Scientist: The target is an ATP-binding protein from Bacillota: MMICEVDDFRALKAALERMCAALERDAVPENAVFDCKLVASELLSNALRYGGGHAAFAAEKQGGEVVIRVRCANNFRPPDRVECSAVDAECGRGLFLVDALSASRTYSEEDGICVIVRIF

The starting nanobody, numbered sequentially along its chain, is: QVQLQESGGGLVQTGGSLRLSCKASGRGFGLLVMAWSRQAPGKQREFVASISYNGGSTYYSGSVKGRFTVSRDNAKETVYLQMNDLKPEDSAVYYCAASLFNIPSDDLILYDYWGRGTQVTVSS

The predicted pose of the binder on its target:
Amino acid sequence: MMICEVDDFRALKAALERMCAALERDAVPENAVFDCKLVASELLSNALRYGGGHAAFAAEKQGGEVVIRVRCANNFRPPDRVECSAVDAECGRGLFLVDALSASRTYSEEDGICVIVRIF
Amino acid sequence: QVQLQESGGGLVQTGGSLRLSCKASGRGFGLLVMAWSRQAPGKQREFVASISYNGGSTYYSGSVKGRFTVSRDNAKETVYLQMNDLKPEDSAVYYCAASLFNIPSDDLILYDYWGRGTQVTVSS
Repeated sequence: MMICEVDDFRALKAALERMCAALERDAVPENAVFDCKLVASELLSNALRYGGGHAAFAAEKQGGEVVIRVRCANNFRPPDRVECSAVDAECGRGLFLVDALSASRTYSEEDGICVIVRIF
Repeated sequence: QVQLQESGGGLVQTGGSLRLSCKASGRGFGLLVMAWSRQAPGKQREFVASISYNGGSTYYSGSVKGRFTVSRDNAKETVYLQMNDLKPEDSAVYYCAASLFNIPSDDLILYDYWGRGTQVTVSS
């Protein structure tokens, strides 16, 4: 449904705007669109910072969920699990936030990171 | 959606102080990078200060560094700008802004949500 390439933070912002417009057109509720925006923002920011500076990005509503895919240029593999560290106090963002907002997060070398966000 | 409302502006004499507040409503305030910008008549909107979602990092424009302090209280969903040693060139409408990007930035294009602004006027 929505597919693009992201290679800087301006392109990241434009990609998020395109995703949100497409989800709104598909009648995704506002709260779920906001969750998707947060999820995609974290994944794409990580790709720009740690994944080689370029990402392929896709998002699509599939029934009662939104499927978000991010593939990094260097096939960066995210950790399967993240824990909030009391020392760093960064537990409100990063992959911790992605995992808190999503029904699932998976990774493959073929497809990159895939995140499922429930609409309801 | 995030909605932002500034308050605390007004008329103050040179050398004086003001404290601006920006109250957020909606979802996710504790996840947002927050910023202040300002716009004087006939000028472009310019960056003033930014603060990370947890308050751990702050950034200031050169024109206000050492005089202005940005802070936040996530329990009250409010960000503040303490303005000291005010000068006539600080006169502007001050805007609160918020970004979903987890990076404090002086690039205003990265901010998604904007308040309506509060007027600060510094008299000679």

All structures and binding effects here are computed, not measured.

Is Y53R/I109E, in the binder's CDR2 and CDR3, predicted to improve on the starting design?

Colleague: Yes, it is an improvement. Tyr53 hydrogen-bonds to target Glu90 and rests against Gly92 and Arg93, whereas Arg53 forms a salt bridge with target Glu42. Glu109 keeps isoleucine's contacts with target Arg10 and Lys13. Both new charges plausibly complement their surroundings, though neither swap can be credited alone. This candidate becomes the parent sequence.

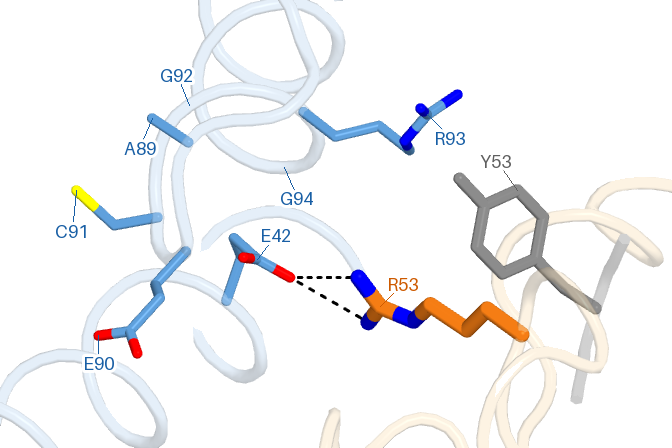
Y53R near target Glu42, Glu90 and Arg93, with the old side chain gray, the new one orange and target residues blue. Here and below, any dashes link polar atoms that lie close in one sampled model; a bond that most other predictions lack is treated as absent in the text.

Scientist: Is predicted binding lower or higher after F101H/L110M in CDR3?

Colleague: Lower. In the parent sequence, Phe101 lies against target Phe9, Leu12, Lys13 and Leu16, and Leu110 against Phe9 and Arg10. The candidate cannot be placed reliably, so its contacts are unknown. Histidine may be too polar for this largely hydrophobic patch, but methionine could also be responsible.

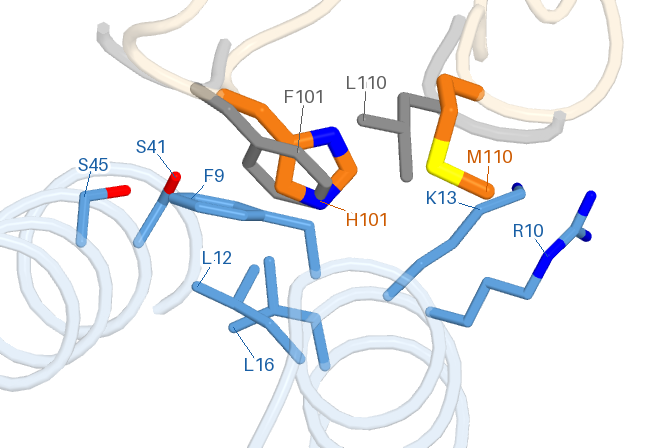
F101H/L110M beside target Phe9, Arg10, Leu12, Lys13 and Leu16.

Scientist: Tell me whether F101M/N102D leaves modelled binding better or worse than in the parent sequence.

Colleague: Better, and both swaps are kept. Met101 touches only target Phe9. Asn102 has a backbone hydrogen bond to target Arg49, while Asp102 forms a salt bridge with it and also meets Ser45. Charge pairing may outweigh the reduced packing, but the two effects are not separated.

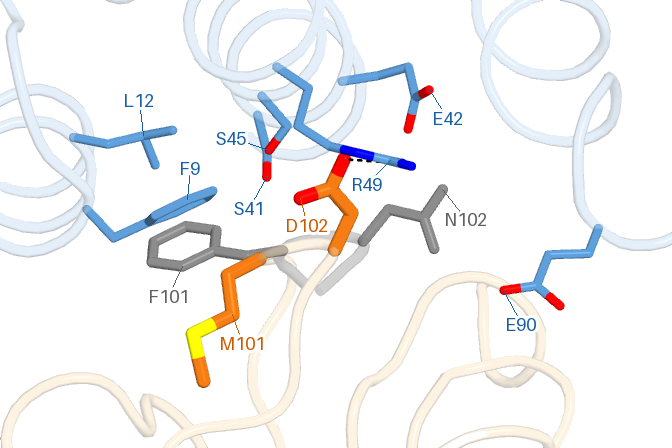
F101M/N102D with target Phe9, Ser45 and Arg49.

Scientist: Should R27F in CDR1 be avoided?

Colleague: Yes, predicted binding drops. Arg27 leans on target Phe34 and pairs with Asp35. Phenylalanine keeps the Phe34 contact and reaches target Leu38 and Leu101, but gives up the salt bridge. A bulky nonpolar ring may be a poor neighbor for Asp35.

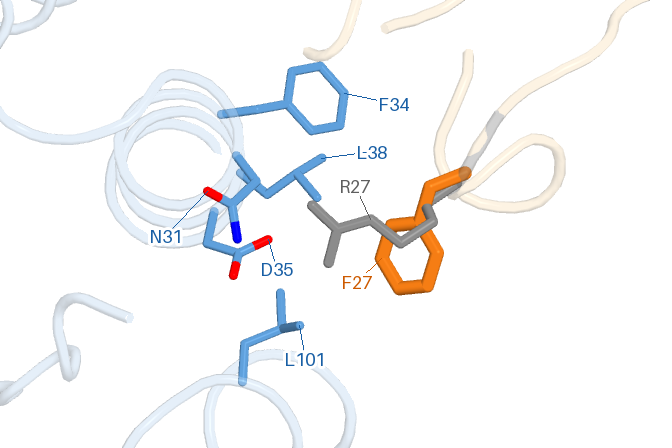
R27F among target Phe34, Asp35, Leu38 and Leu101.

Scientist: What would you expect D102Y in CDR3 to do to binding strength?

Colleague: Probably weaken it. Tyrosine still touches target Ser45 and Arg49 and adds hydrogen bonds to the backbone of Glu90 and Cys91, but the Arg49 salt bridge disappears. A small acidic side chain seems to suit this spot better, and Asp102 stays.

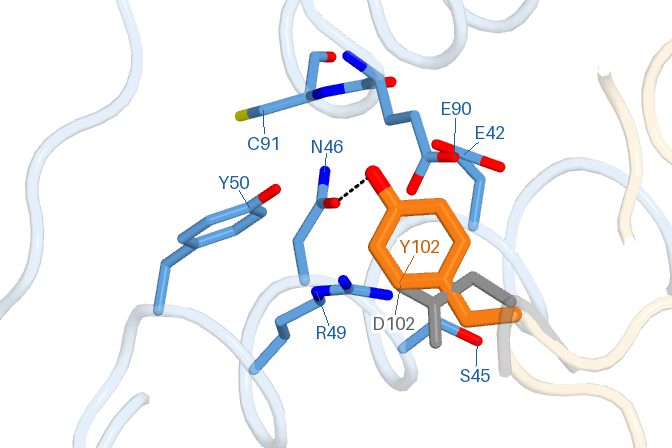
D102Y near target Ser45, Arg49, Glu90 and Cys91.

Scientist: How would L100V in CDR3 change the interaction?

Colleague: It is predicted to strengthen it, so valine joins the parent sequence. Val100 retains leucine's packing against target Lys37 and Leu38, but loses contact with Ser41 in this model. Salt bridges from binder Asp102 to target Arg49 and binder Asp112 to target Lys13 also go. The contacts don't explain the gain, though a shorter side chain may fit more easily.

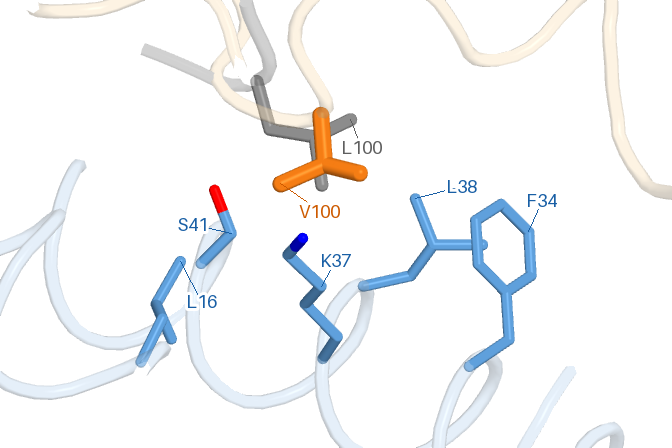
L100V beside target Lys37, Leu38 and Ser41.

Scientist: Is V100K predicted to improve on the parent sequence?

Colleague: No, it is a large step backward, with no dependable binding arrangement. Valine sits against target Lys37 and Leu38. Lysine would presumably push a long, positive side chain against both a like charge and a hydrophobic surface.

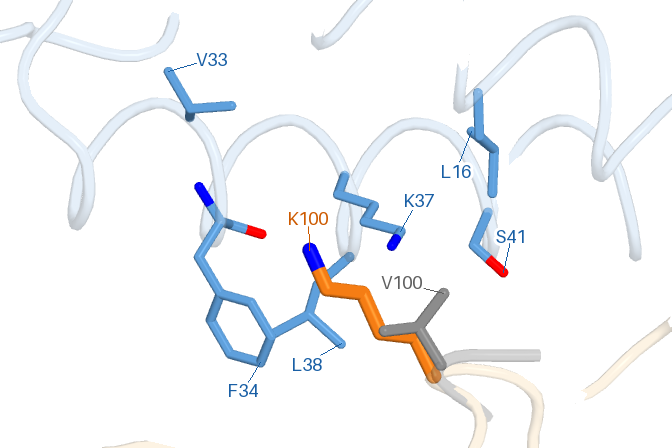
V100K laid onto the parent sequence's pose, near target Phe34, Lys37 and Leu38.

Scientist: Is computed binding lower or higher after M101I?

Colleague: Higher, and the swap is carried forward. In the current parent sequence, Met101 touches target Leu12 and Lys13. Isoleucine covers Phe9 as well, and binder Asp112 settles against Lys13. A branched, less flexible hydrophobic side chain may fill this helical patch more steadily.

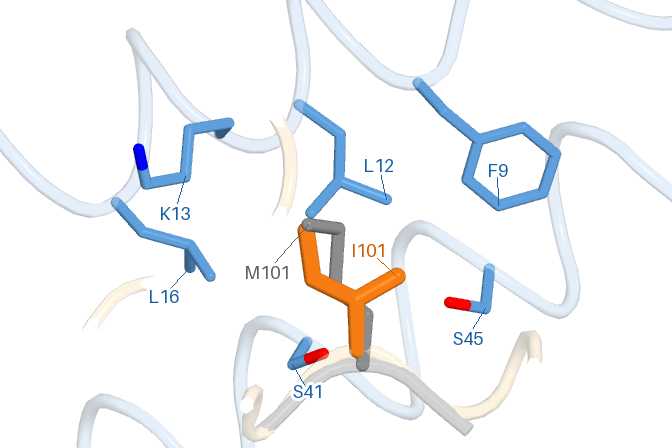
M101I with target Phe9, Leu12 and Lys13.

Scientist: Does I103A/D107N in CDR3 leave predicted binding better or worse?

Colleague: Worse. Ala103 still touches target Phe9, as isoleucine does, but Asn107 only grazes target Arg10, where Asp107 makes a salt bridge. Binder Glu109 and Leu110 lose their hold on Arg10 too. The missing charge may loosen this stretch of loop, although the smaller alanine could contribute.

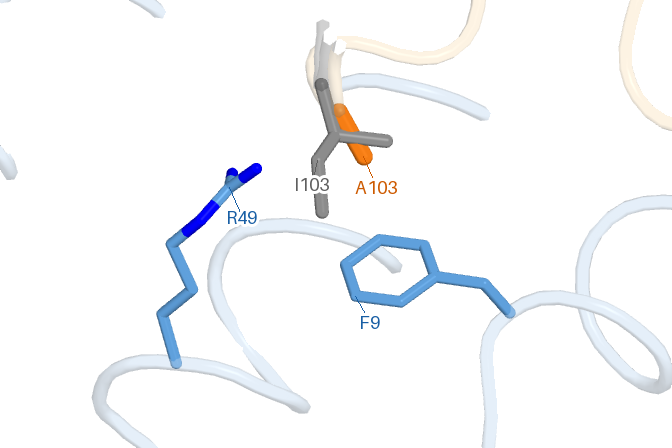
I103A near target Phe9 and Arg49.

Scientist: Should L110E in CDR3 be avoided?

Colleague: Yes, modelled binding falls sharply. Glutamate trades leucine's packing against target Phe9 and Arg10 for a salt bridge with Lys13, and binder Ile101 also comes off Phe9. The new charge pair apparently cannot replace hydrophobic cover over that ring.

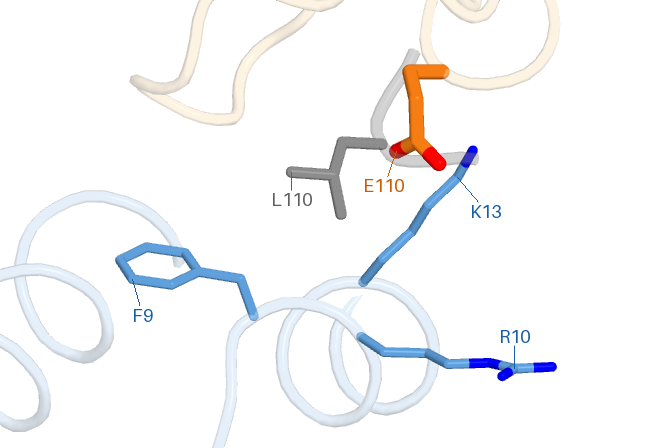
L110E beside target Phe9, Arg10 and Lys13.

Scientist: What would you expect P104L in CDR3 to do to binding, if anything?

Colleague: Probably strengthen it, so it enters the parent sequence. Neither proline nor leucine makes lasting contact with the target. Elsewhere, binder Tyr113 gains contact with target Phe34, and binder Asp102 loses a salt bridge to target Arg93. Removing proline's backbone constraint may let the loop settle differently, but the contacts give no direct explanation.

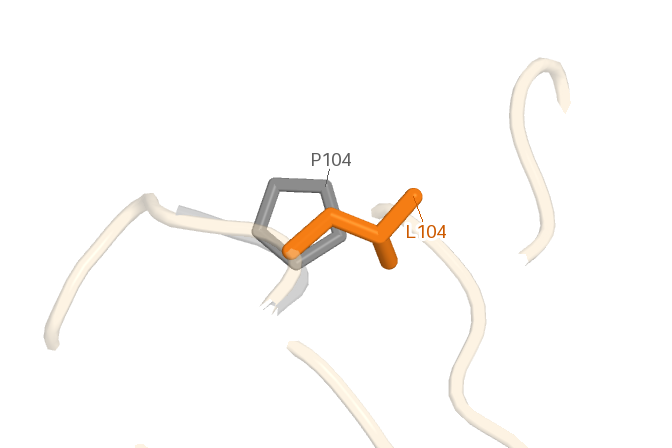
P104L, with no target residue near enough to draw.

Scientist: How would L31P in CDR1 change the interaction?

Colleague: It likely wouldn't, according to the prediction. Leu31 touches target Leu38 and Leu97, while proline reaches only Leu38, which suggests that the Leu97 contact matters little. The parent sequence keeps leucine.

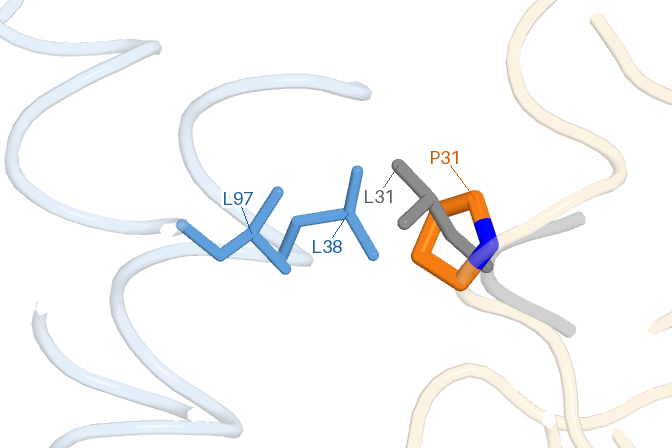
L31P with target Leu38 and Leu97.

Scientist: Is the R27N candidate predicted to be an improvement?

Colleague: No, it is roughly equal, and Arg27 stays. Asparagine loses the salt bridge to target Asp35 and merely brushes Asn31 and Phe34, while binder Leu32 picks up contact with Phe34. The bridge therefore looks dispensable, so its loss alone is unlikely to explain R27F.

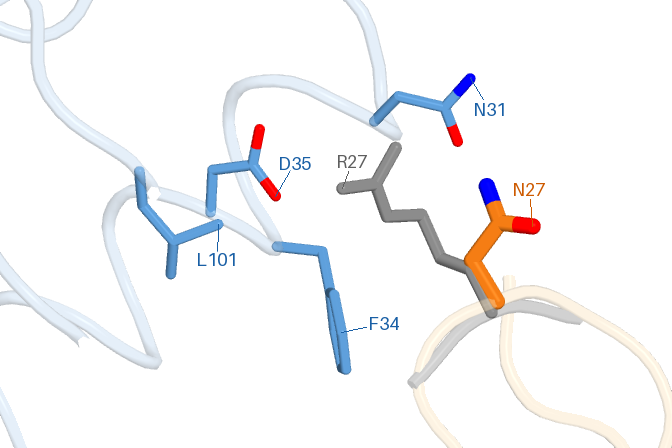
R27N near target Asn31, Phe34 and Asp35.

Scientist: Is predicted binding lower or higher after R27H/Y111K, in CDR1 and CDR3?

Colleague: Much lower, and no trustworthy pose emerges. In the parent sequence, Arg27 engages target Phe34 and Asp35, while Tyr111 scarcely reaches target Lys13. Lys111 might repel Lys13 or unsettle the loop, but its effect cannot be separated from histidine's.

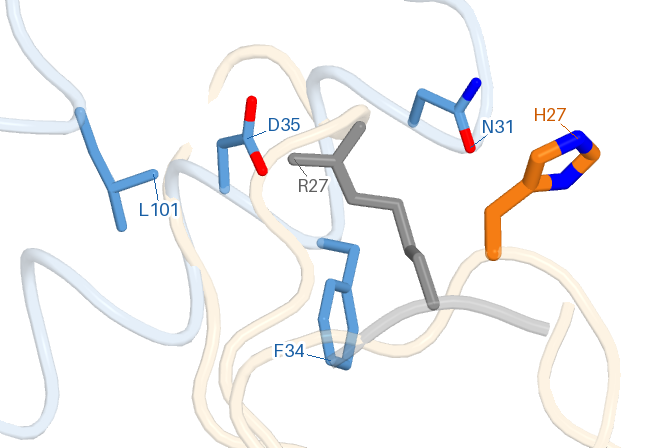
R27H laid onto the parent sequence's pose, beside target Asn31, Phe34 and Asp35.

Scientist: Tell me whether D112P in CDR3 leaves computed binding better or worse.

Colleague: Worse. Asp112 lies against target Lys13 and Lys37, forming a salt bridge with the latter. Proline only skims Lys13, and binder Tyr113 loses contact with target Phe34. Both the lost charge and a constrained backbone could be at fault.

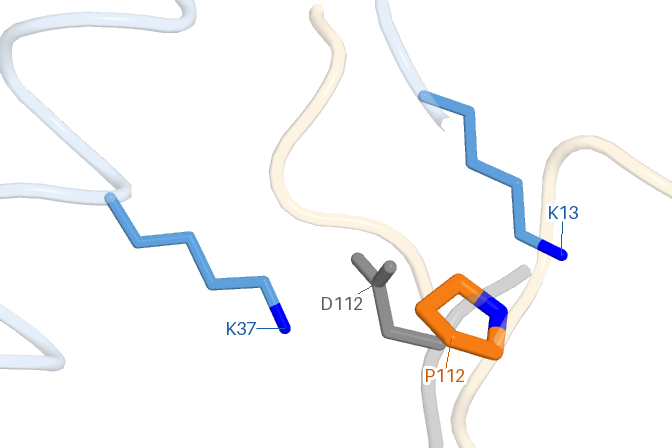
D112P with target Lys13 and Lys37.

Scientist: Which candidate comes out best overall?

Colleague: The one carrying Y53R/L100V/F101I/N102D/P104L/I109E. It has a confidently modelled interface and is predicted to bind far better than the start: QVQLQESGGGLVQTGGSLRLSCKASGRGFGLLVMAWSRQAPGKQREFVASISRNGGSTYYSGSVKGRFTVSRDNAKETVYLQMNDLKPEDSAVYYCAASVIDILSDDLELYDYWGRGTQVTVSS

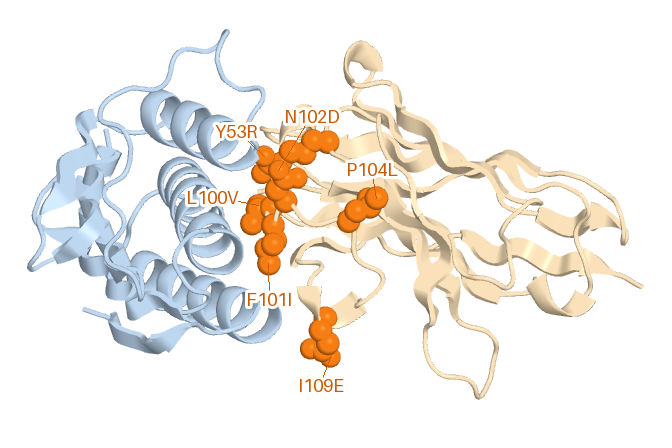
The whole final complex, with the target pale blue, the binder pale orange and side chains that differ from the start as orange spheres.

Scientist: What does this target want from a binder?

Colleague: The predictions favor a CDR3 that lays hydrophobic side chains on the target's helices. Compact, branched Val100 meets target Phe34, Lys37 and Leu38, while binder Ile101, Ile103 and Leu110 gather around target Phe9. Leucine is preferred to proline at binder position 104, apparently indirectly.

Around that core, they favor complementary charges: binder Arg53 by target Glu42, binder Asp107 and Glu109 by target Arg10, and binder Asp112 by target Lys37, although only Asp112 among these is changed on its own. Binder Asp102 fares better than tyrosine, even though it ends up near target Glu42 and holds Arg49 by only a backbone hydrogen bond. CDR1 is more tolerant, accepting asparagine at 27 or proline at 31.

The predictions argue most strongly against lysine at binder position 100, glutamate at 110 and the R27H/Y111K pair, and also against phenylalanine at 27 and proline at 112. Extra contacts alone do not ensure better predicted binding.